# Shaping a minibinder against a cucurbit RING-type E3 ubiquitin transferase

The target is a RING-type E3 ubiquitin transferase from the Cucurbitaceae, the gourd family. Its binding site lies almost entirely on beta strands and mixes aromatic, aliphatic and acidic side chains.

Target sequence: MSAAAAISGLHCEVWQPQDFSEPSCSSSSSSQFQPPEFFIDFYVSSYATHGDEVISTLRYKNFRQRCDVLTQDSFSWSAISSMLSETNVPYHLQPFFIHQISIRARGIATEPINALSRTIPMVVELMLPEDAMEGSGYGSEPHMGIGSGRASRASIQEMERIEIDGVLSDCVICLDEIGSIGCEIDAVRMPCLHVYHLNCIHKWLELSNRCPLCRFQMPLEEE

Starting binder, 64 residues: SIRRRDGRSVRIYGDRATVTDDDGNSRTWPLSVRRDEAAGTVLAMIRLSDRHWLRVWFPLSLRR

Backbone model:
């Protein structure tokens, strides 16, 4: 199955509402000298069709995340993965959503209207097919999540780079074509034979030693 | 998981949306849509009250 088929039917919106009110703002607020935070309303919609009807199941949680955490590449992917896991977004879809959310959160945090804000409201809206929730069911391996550790640098550097004569498919992380025109965007093949852009899979492997599509395990980084 | 998900379900048919809460109570509202042809998606907007909107995204291929 191609990577494009695996990610079909996904959507991600990230935006800042105009009308912000914190859920517990009736008590005291510790606004002085605390780092700026996003207040995140996080919505996940899983849809199914039945005849000419669409049925969507909605899940909601709110989160607070420091802005410096969400806008810094070394931390943002882990923080976003945690929120996705808490809202039951399946592992194989997380790289796409992490990529989208991290980009949009950085965009919001850098807008001039937010430059001195103590709290930036943010809404995240995800759309995914209900049958993607059924993947490995939740009889999945315990503690297999994103946080199992990063892949060893040696194994990352040893991955097979492949030369591409044409478009293979879309990278499931960024949704851009693998094997593009022109030059050079490096593609790499994991030992499980799944193919990604080099930069995309390298960023993922700093978070998790497992293939996004099949969970094949790379060696863990020594501590 | 075999458990019912926490949250609402939304059934869209025609220009109506039926929202069912966790307890199984349902109510039907008028539906507003905005299309995003480039993304292949539709945003359904349901006004639950004067200050409360429900926003739900669907693939464009599911529209009527």
């Amino acid at each position: 199955m191609s990577a494009a088929a695996a990610i079909s039917g996904l959507h991600c919106e990230v935006w800042q509402p105009q009308d912000f009110s914190e859920p517990s703002c009736s008590s005291s607020s510790s606004s002085q000298f605390q780092p700026p935070e996003f207040f995140i309303d996080f919505y996940v919609s899983s849809y199914a069709t039945h005849g000419d009807e669409v049925i969507s199941t909605l899940r909601y949680k709110n989160f607070r995340q420091r802005c410096d955490v969400l806008t810094q590449d070394s931390f943002s992917w882990s923080a976003i993965s945690s929120m996705l896991s808490e809202t039951n977004v399946p592992y194989h879809l997380q790289p796409f959503f992490i990529h989208q959310i991290s980009i949009r959160a950085r965009g919001i945090a850098t807008e001039p209207i937010n430059a001195l804000s103590r709290t930036i409201p943010m809404v995240v809206e995800l759309m995914l097919p209900e049958d993607a929730m059924e993947g490995s069911g939740y009889g999945s391996e315990p503690h297999m999540g994103i946080g199992s550790g990063r892949a060893s640098r040696a194994s990352i550097q040893e991955m097979e780079r492949i030369e591409i004569d044409g478009v293979l498919s879309d990278c499931v992380i960024c949704l851009d074509e693998i094997g593009s025109i022109g030059c050079e965007i490096d593609a790499v093949r994991m030992p499980c034979l799944h193919v990604y852009h080099l930069n995309c899979i390298h960023k993922w492997l700093e978070l998790s030693n497992r293939c996004p599509l099949c969970r094949f395990q790379m060696p863990l980084e020594e501590e | 998981s075999i458990r019912r998900r926490d949250g609402r379900s939304v059934r869209i048919y025609g220009d109506r949306a039926t929202v069912t809460d966790d307890d199984g109570n349902s109510r039907t509202w008028p539906l507003s849509v905005r299309r995003d042809e480039a993304a292949g998606t539709v945003l359904a907007m349901i006004r639950l009250s004067d200050r409360h909107w429900l926003r739900v995204w669907f693939p464009l291929s599911l529209r009527r």

All structures and effects here come from computer predictions of the interface, not from measurements.

Initially, binder strand 1 pairs with the target through backbone hydrogen bonds to target Val54, Ser56 and Leu58, while binder strand 6 lays side chains across the site. Every mutation is in the binder, and each candidate is built from and compared with the current lead, the best design so far.

## Strand 6 and the paired strand

The first candidate has valine in place of Ser1 and lysine in place of Leu54, and the predicted effect is strongly negative. Binder Ser1 has no stable contact, but Leu54 rests against target Leu58. A charge beside that hydrophobic side chain may be costly, though the candidate yields no reliable pose to inspect.

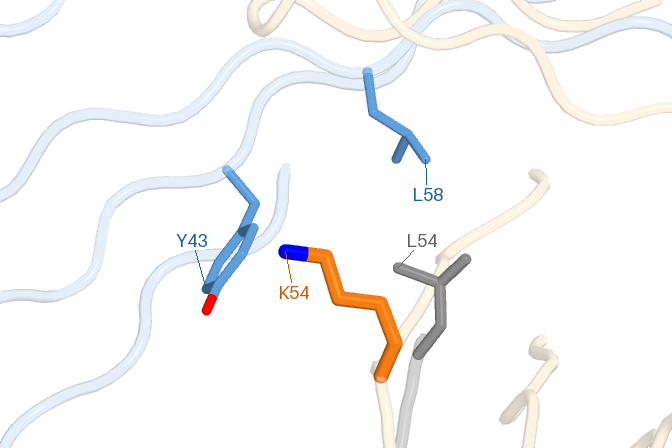
Lysine in place of Leu54, overlaid on the earlier pose near target Tyr43 and Leu58, with the old side chain gray, the new one orange and target residues blue. In every panel, a dashed line is a polar contact in that particular model; the discussion ignores those that don't recur across predictions.

Histidine in place of Val56, with methionine in place of Phe58, also has a strongly negative predicted effect. The original residues cover target Leu58 and Val54, respectively. The new placement is uncertain, but added polarity and a lost phenyl ring could both weaken this hydrophobic patch.

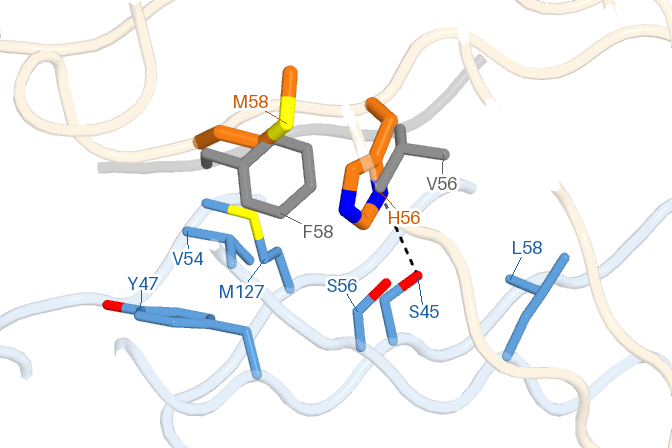
Histidine in place of Val56 and methionine in place of Phe58, among target Ser45, Tyr47, Val54, Ser56, Leu58 and Met127.

With serine in place of Asp6 and glutamate in place of Tyr13, the predicted effect is again sharply negative. Binder Asp6 only grazes the target, whereas Tyr13 lies against target Asp52 and Glu53. Repulsion between acids is plausible, although no dependable pose emerges. The starting design remains the current lead.

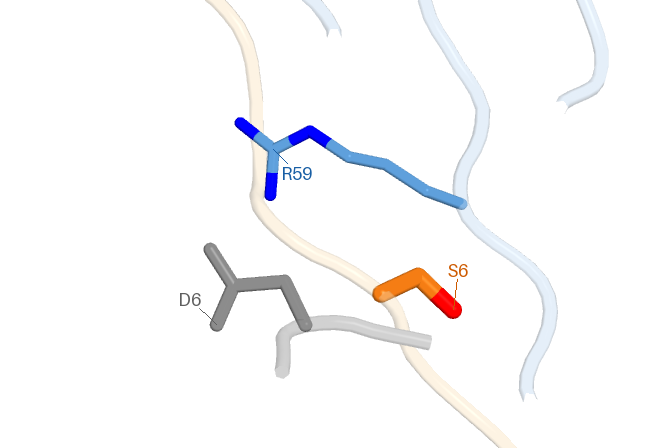
Serine in place of Asp6, overlaid on the earlier pose beside target Arg59.

Tyrosine in place of Phe58, on its own, has a positive predicted effect. The ring keeps its contact with target Val54 and also reaches target Tyr47, while the backbone of binder Trp57 gains a hydrogen bond to target Ser45. Adding a hydroxyl seems to extend the side chain while preserving aromatic packing. This candidate becomes the current lead.

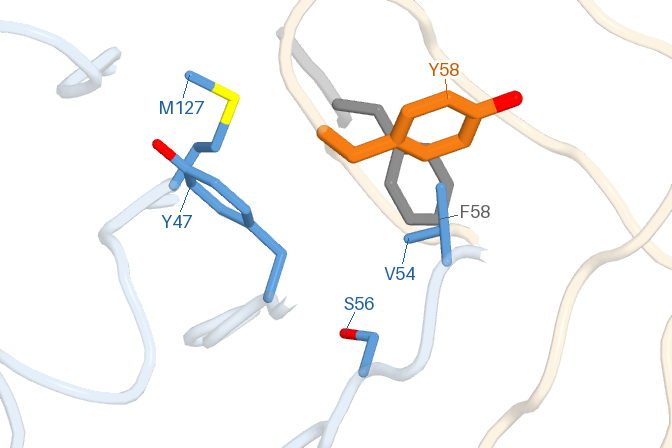
Tyrosine in place of Phe58, with target Tyr47, Val54, Ser56 and Met127.

Next come arginine in place of Tyr13 and tyrosine in place of Asp22. The predicted effect is positive, and both are carried forward. Binder Arg13 lies against target Glu53 but gives up target Asp52, and a positive charge should suit this acidic corner. Loop position 22 has no steady contact before or after, while binder Arg4 newly meets target Tyr60. Neither mutation can be credited alone.

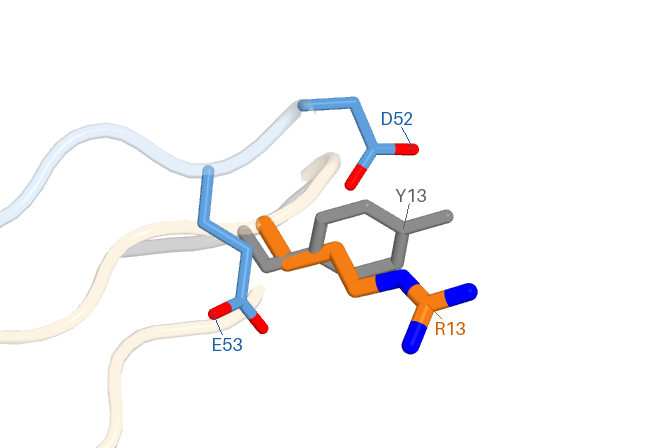
Arginine in place of Tyr13, beside target Asp52 and Glu53.

## The loop before strand 1

For leucine in place of Ile2 and isoleucine in place of Gly7, the predicted effect is neutral, so neither is kept. Position 2 still lacks a stable partner, and binder Ile7 merely brushes target Leu58. The pose shifts: binder Arg4 leaves target Tyr60 for Tyr43 and Glu125, binder Tyr22 hydrogen-bonds to the target backbone, and binder Thr41 loses target His11 and Met127. These changes may cancel out.

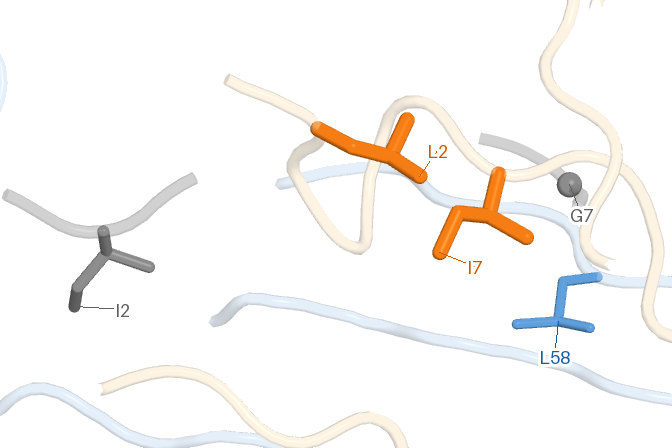
Isoleucine in place of Gly7 and leucine in place of Ile2, with target Leu58 and the old binder overlaid on the new pose.

Valine in place of Gly7, together with leucine in place of Arg63, gives a positive predicted effect. Binder Val7 settles against target Leu58, which glycine only skims, while position 63 makes no lasting contact either way. Binder Arg4 again trades target Tyr60 for Tyr43 and a salt bridge with target Glu125. Valine may fit better than the larger isoleucine, though the accompanying mutations differ. The pair joins the current lead.

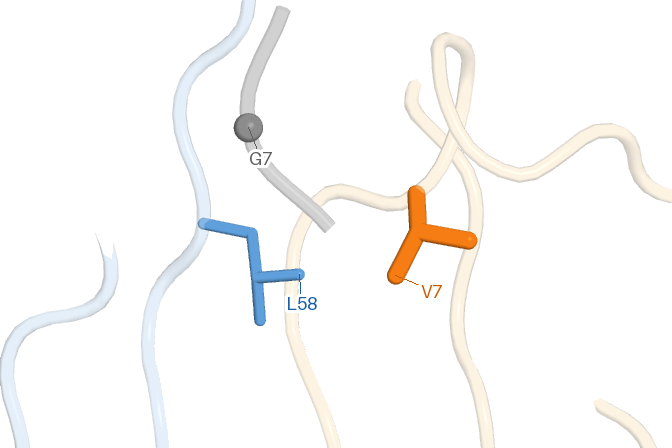
Valine in place of Gly7 beside target Leu58, with the old binder overlaid on the new pose.

## The strand ends and flanking loops

The predicted effect of isoleucine in place of Arg51 and leucine in place of Pro59 is strongly negative. Loop position 51 has no steady contact in either form. Binder Pro59 sits against target Tyr47 and Met127, whereas leucine keeps Tyr47 but exchanges Met127 for target Gly9. Proline's compact ring probably suits this spot better. The hydrogen bond from binder Trp57 to target Glu125 also disappears.

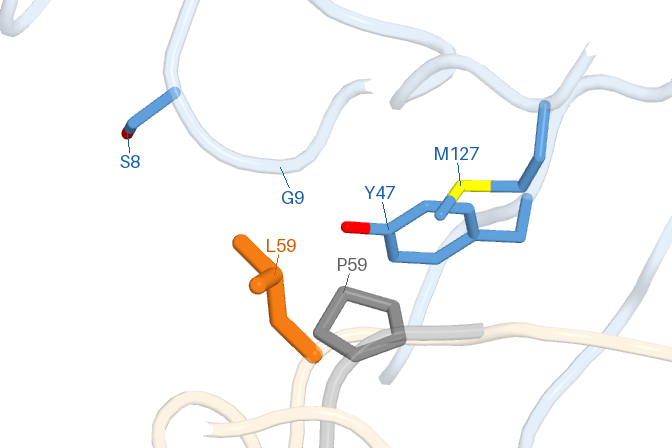
Leucine in place of Pro59, with target Ser8, Gly9, Tyr47 and Met127.

Tyrosines in place of both Arg5 and Arg64 have a neutral predicted effect and are not retained. Position 5 touches target Tyr60 with either side chain, while position 64 lets go of target Asp52. Binder Trp57 loses its hydrogen bond here too, so that loss alone is unlikely to explain the previous result.

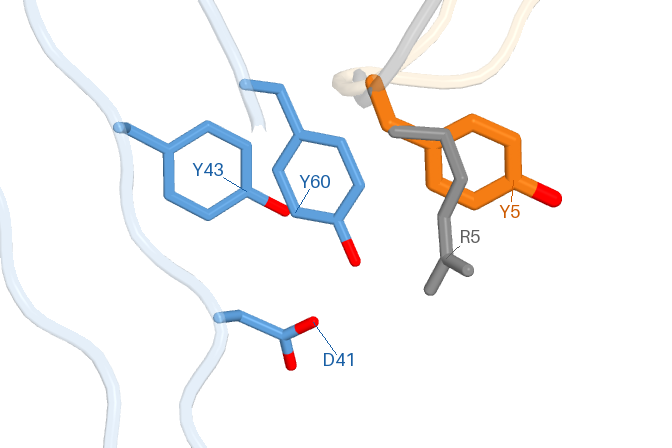
Tyrosine in place of Arg5, near target Asp41, Tyr43 and Tyr60.

When the binder carries arginine in place of Val7 and glutamate in place of Arg13, the predicted effect is severely negative. In the current lead, Val7 covers target Leu58 and Arg13 forms a salt bridge with target Glu53. The candidate cannot be placed reliably. Both candidates with Glu13 fare badly, which fits charge repulsion, but neither isolates that mutation.

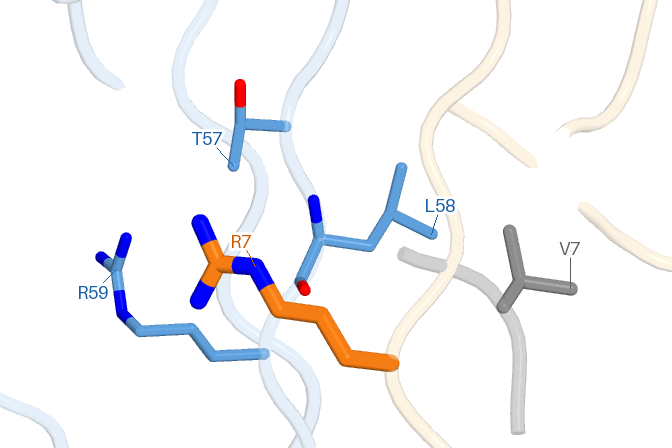
Arginine in place of Val7, overlaid on the earlier pose near target Thr57, Leu58 and Arg59.

Tyrosine in place of Ile12 is neutral in its predicted effect. The backbone hydrogen bond to target Val54 persists, and the new side chain adds packing there and a hydrogen bond to target Ser56. Losses at binder Thr41 and Trp57 may offset the gains, and the current lead keeps isoleucine.

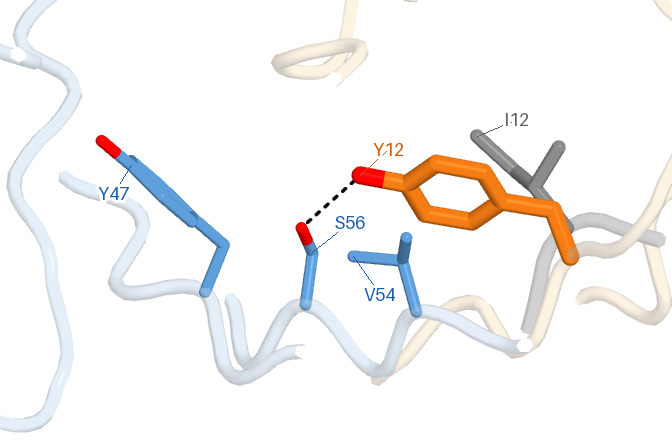
Tyrosine in place of Ile12, with target Tyr47, Val54 and Ser56.

Asparagine in place of Val56 and tyrosine in place of Pro59 produce a large negative predicted effect. Binder Asn56 hydrogen-bonds to target Ser45, which valine only grazes, and touches target Met127. Binder Tyr59 abandons target Tyr47 and Met127 for Ser8 and Gly9. The new hydrogen bonds apparently do not compensate, and suspicion again falls on the missing proline, though either mutation could contribute.

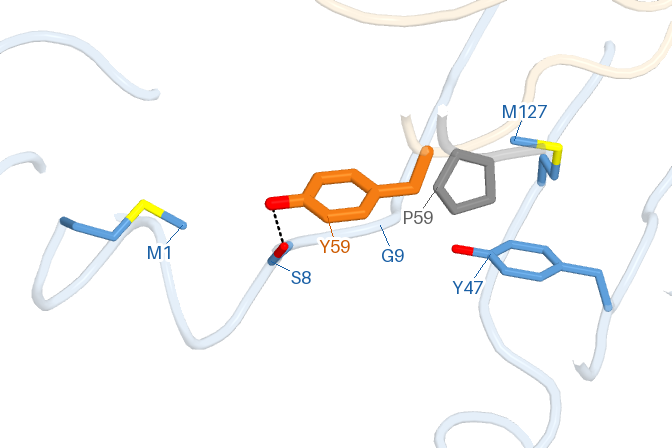
Tyrosine in place of Pro59, with target Met1, Ser8, Gly9, Tyr47 and Met127.

Histidine in place of Arg51 has no appreciable predicted effect and is not kept. Neither side chain engages the target steadily. This tolerance hints that the earlier pairing of binder Ile51 with Leu59 suffers mainly from the change at position 59.

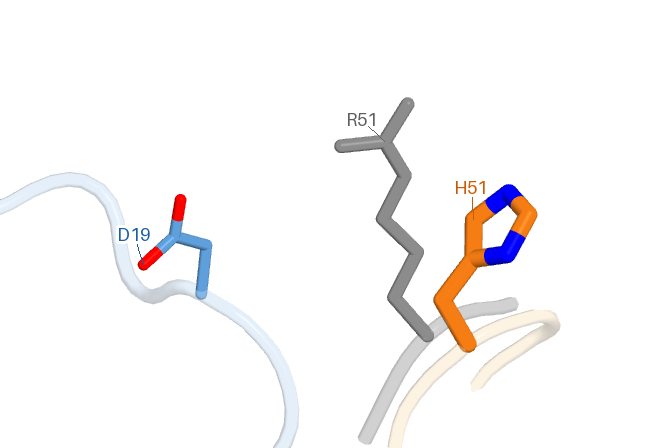
Histidine in place of Arg51, shown with target Asp19.

## Side chains along strand 1

With asparagine in place of Arg4 and arginine in place of Val10, the predicted effect is strongly negative. Binder Arg10 keeps the backbone bond to target Ser56 and adds contact with target Leu58. Binder Asn4 still touches target Tyr43 but cannot form the salt bridge to target Glu125, and binder Arg55 loses its own bridge to that residue. Stripping this acid of both positive partners is a plausible cause.

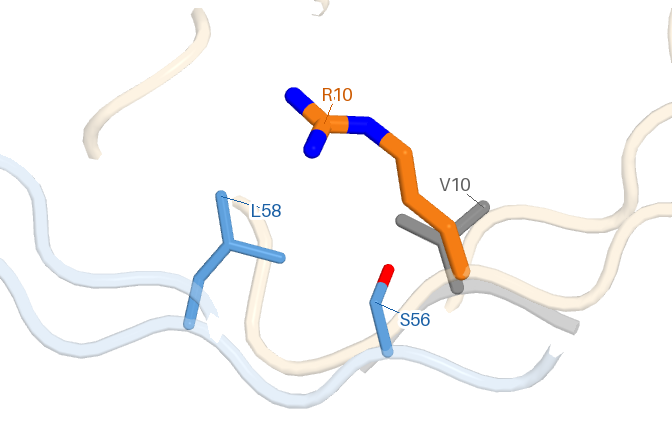
Arginine in place of Val10, beside target Ser56 and Leu58.

Alanine in place of Arg5 plus arginine in place of Ile12 gives a neutral predicted effect, leaving the current lead unchanged. Binder Ala5 still meets target Tyr60, and Arg12 preserves the backbone bond to target Val54. Position 12 probably accepts such different side chains because its main contribution comes from the backbone.

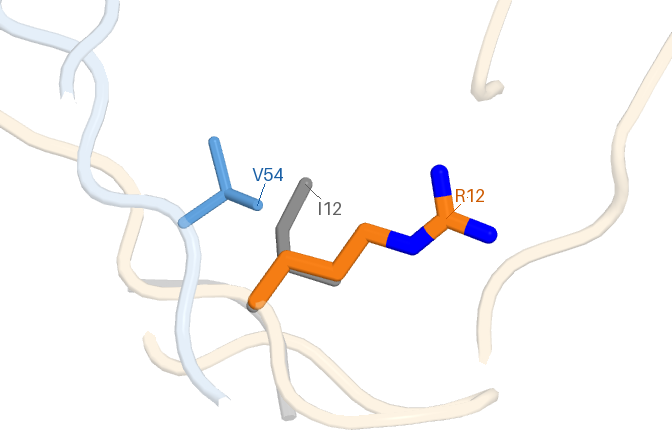
Arginine in place of Ile12, beside target Val54.

For tyrosines in place of Val10 and Arg55, the predicted effect is sharply negative. Binder Tyr10 maintains strand pairing and adds a hydrogen bond to target Ser45. Binder Tyr55 stays on target Trp15 but loses the salt bridge to target Glu125, and binder Pro59 slips off target Met127. Both candidates that enlarge position 10 also remove an arginine from target Glu125, so crowding and lost charge pairing cannot be separated.

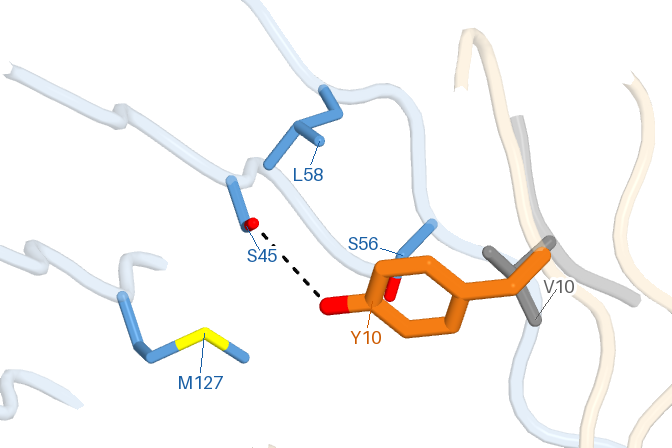
Tyrosine in place of Val10, with target Ser45, Ser56, Leu58 and Met127.

Tyrosine in place of Ser9 has an essentially neutral predicted effect and is not adopted. The ring rests on target Thr57, which serine hardly reaches, while binder Arg11 loses its packing against target Glu53. This looks like an even exchange.

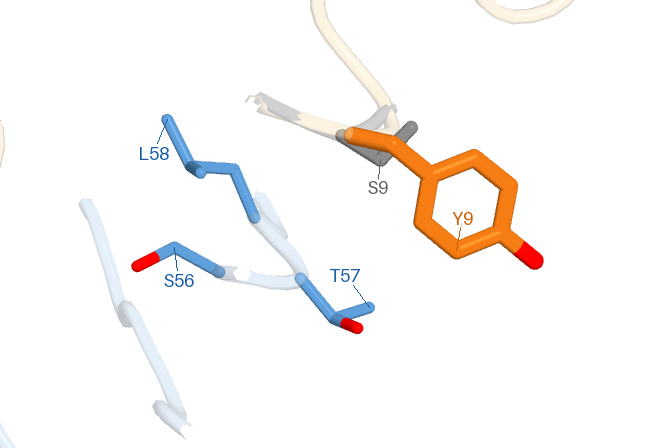
Tyrosine in place of Ser9, near target Ser56, Thr57 and Leu58.

## The whole interface

The best design overall is the candidate that introduces Val7 and Leu63, on top of Arg13, Tyr22 and Tyr58. It ranks far above the start, and its interface is predicted with confidence.

Final binder sequence: SIRRRDVRSVRIRGDRATVTDYDGNSRTWPLSVRRDEAAGTVLAMIRLSDRHWLRVWYPLSLLR

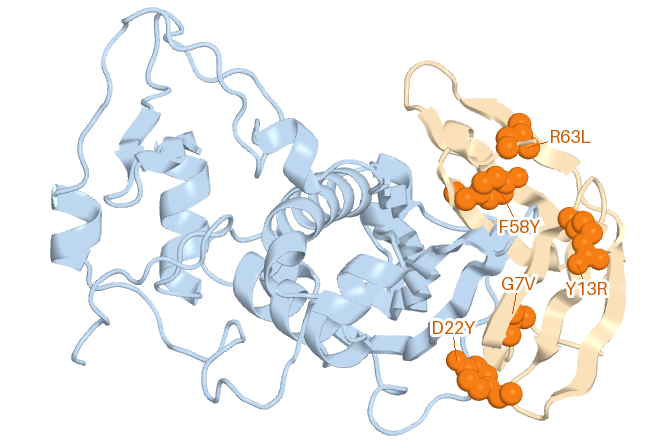
The final complex, with the target pale blue, the binder pale orange and side chains that differ from the start as orange spheres.

The predictions favor a binder whose positions 8, 10 and 12 pair through the backbone with target Leu58, Ser56 and Val54. Around this pairing they favor hydrophobic and aromatic packing: binder Val7 on target Leu58, binder Tyr58 on target Val54, and binder Pro59 on target Tyr47 and Met127. Binder Trp57 and Leu62 also carry contacts, but are never varied. Positive charges appear to suit the target's acids, with binder Arg11 and Arg13 facing target Glu53, and binder Arg4 and Arg55 facing target Glu125.

Binder positions 5, 9, 12 and 51 tolerate the replacements tried. Although the evidence comes from paired mutations, the predictions argue against an acid at binder position 13, charged or polar residues at 7, 54 and 56, bulky residues at 10 and 59, and removal of the aromatic ring at 58 or the arginines at 4 and 55.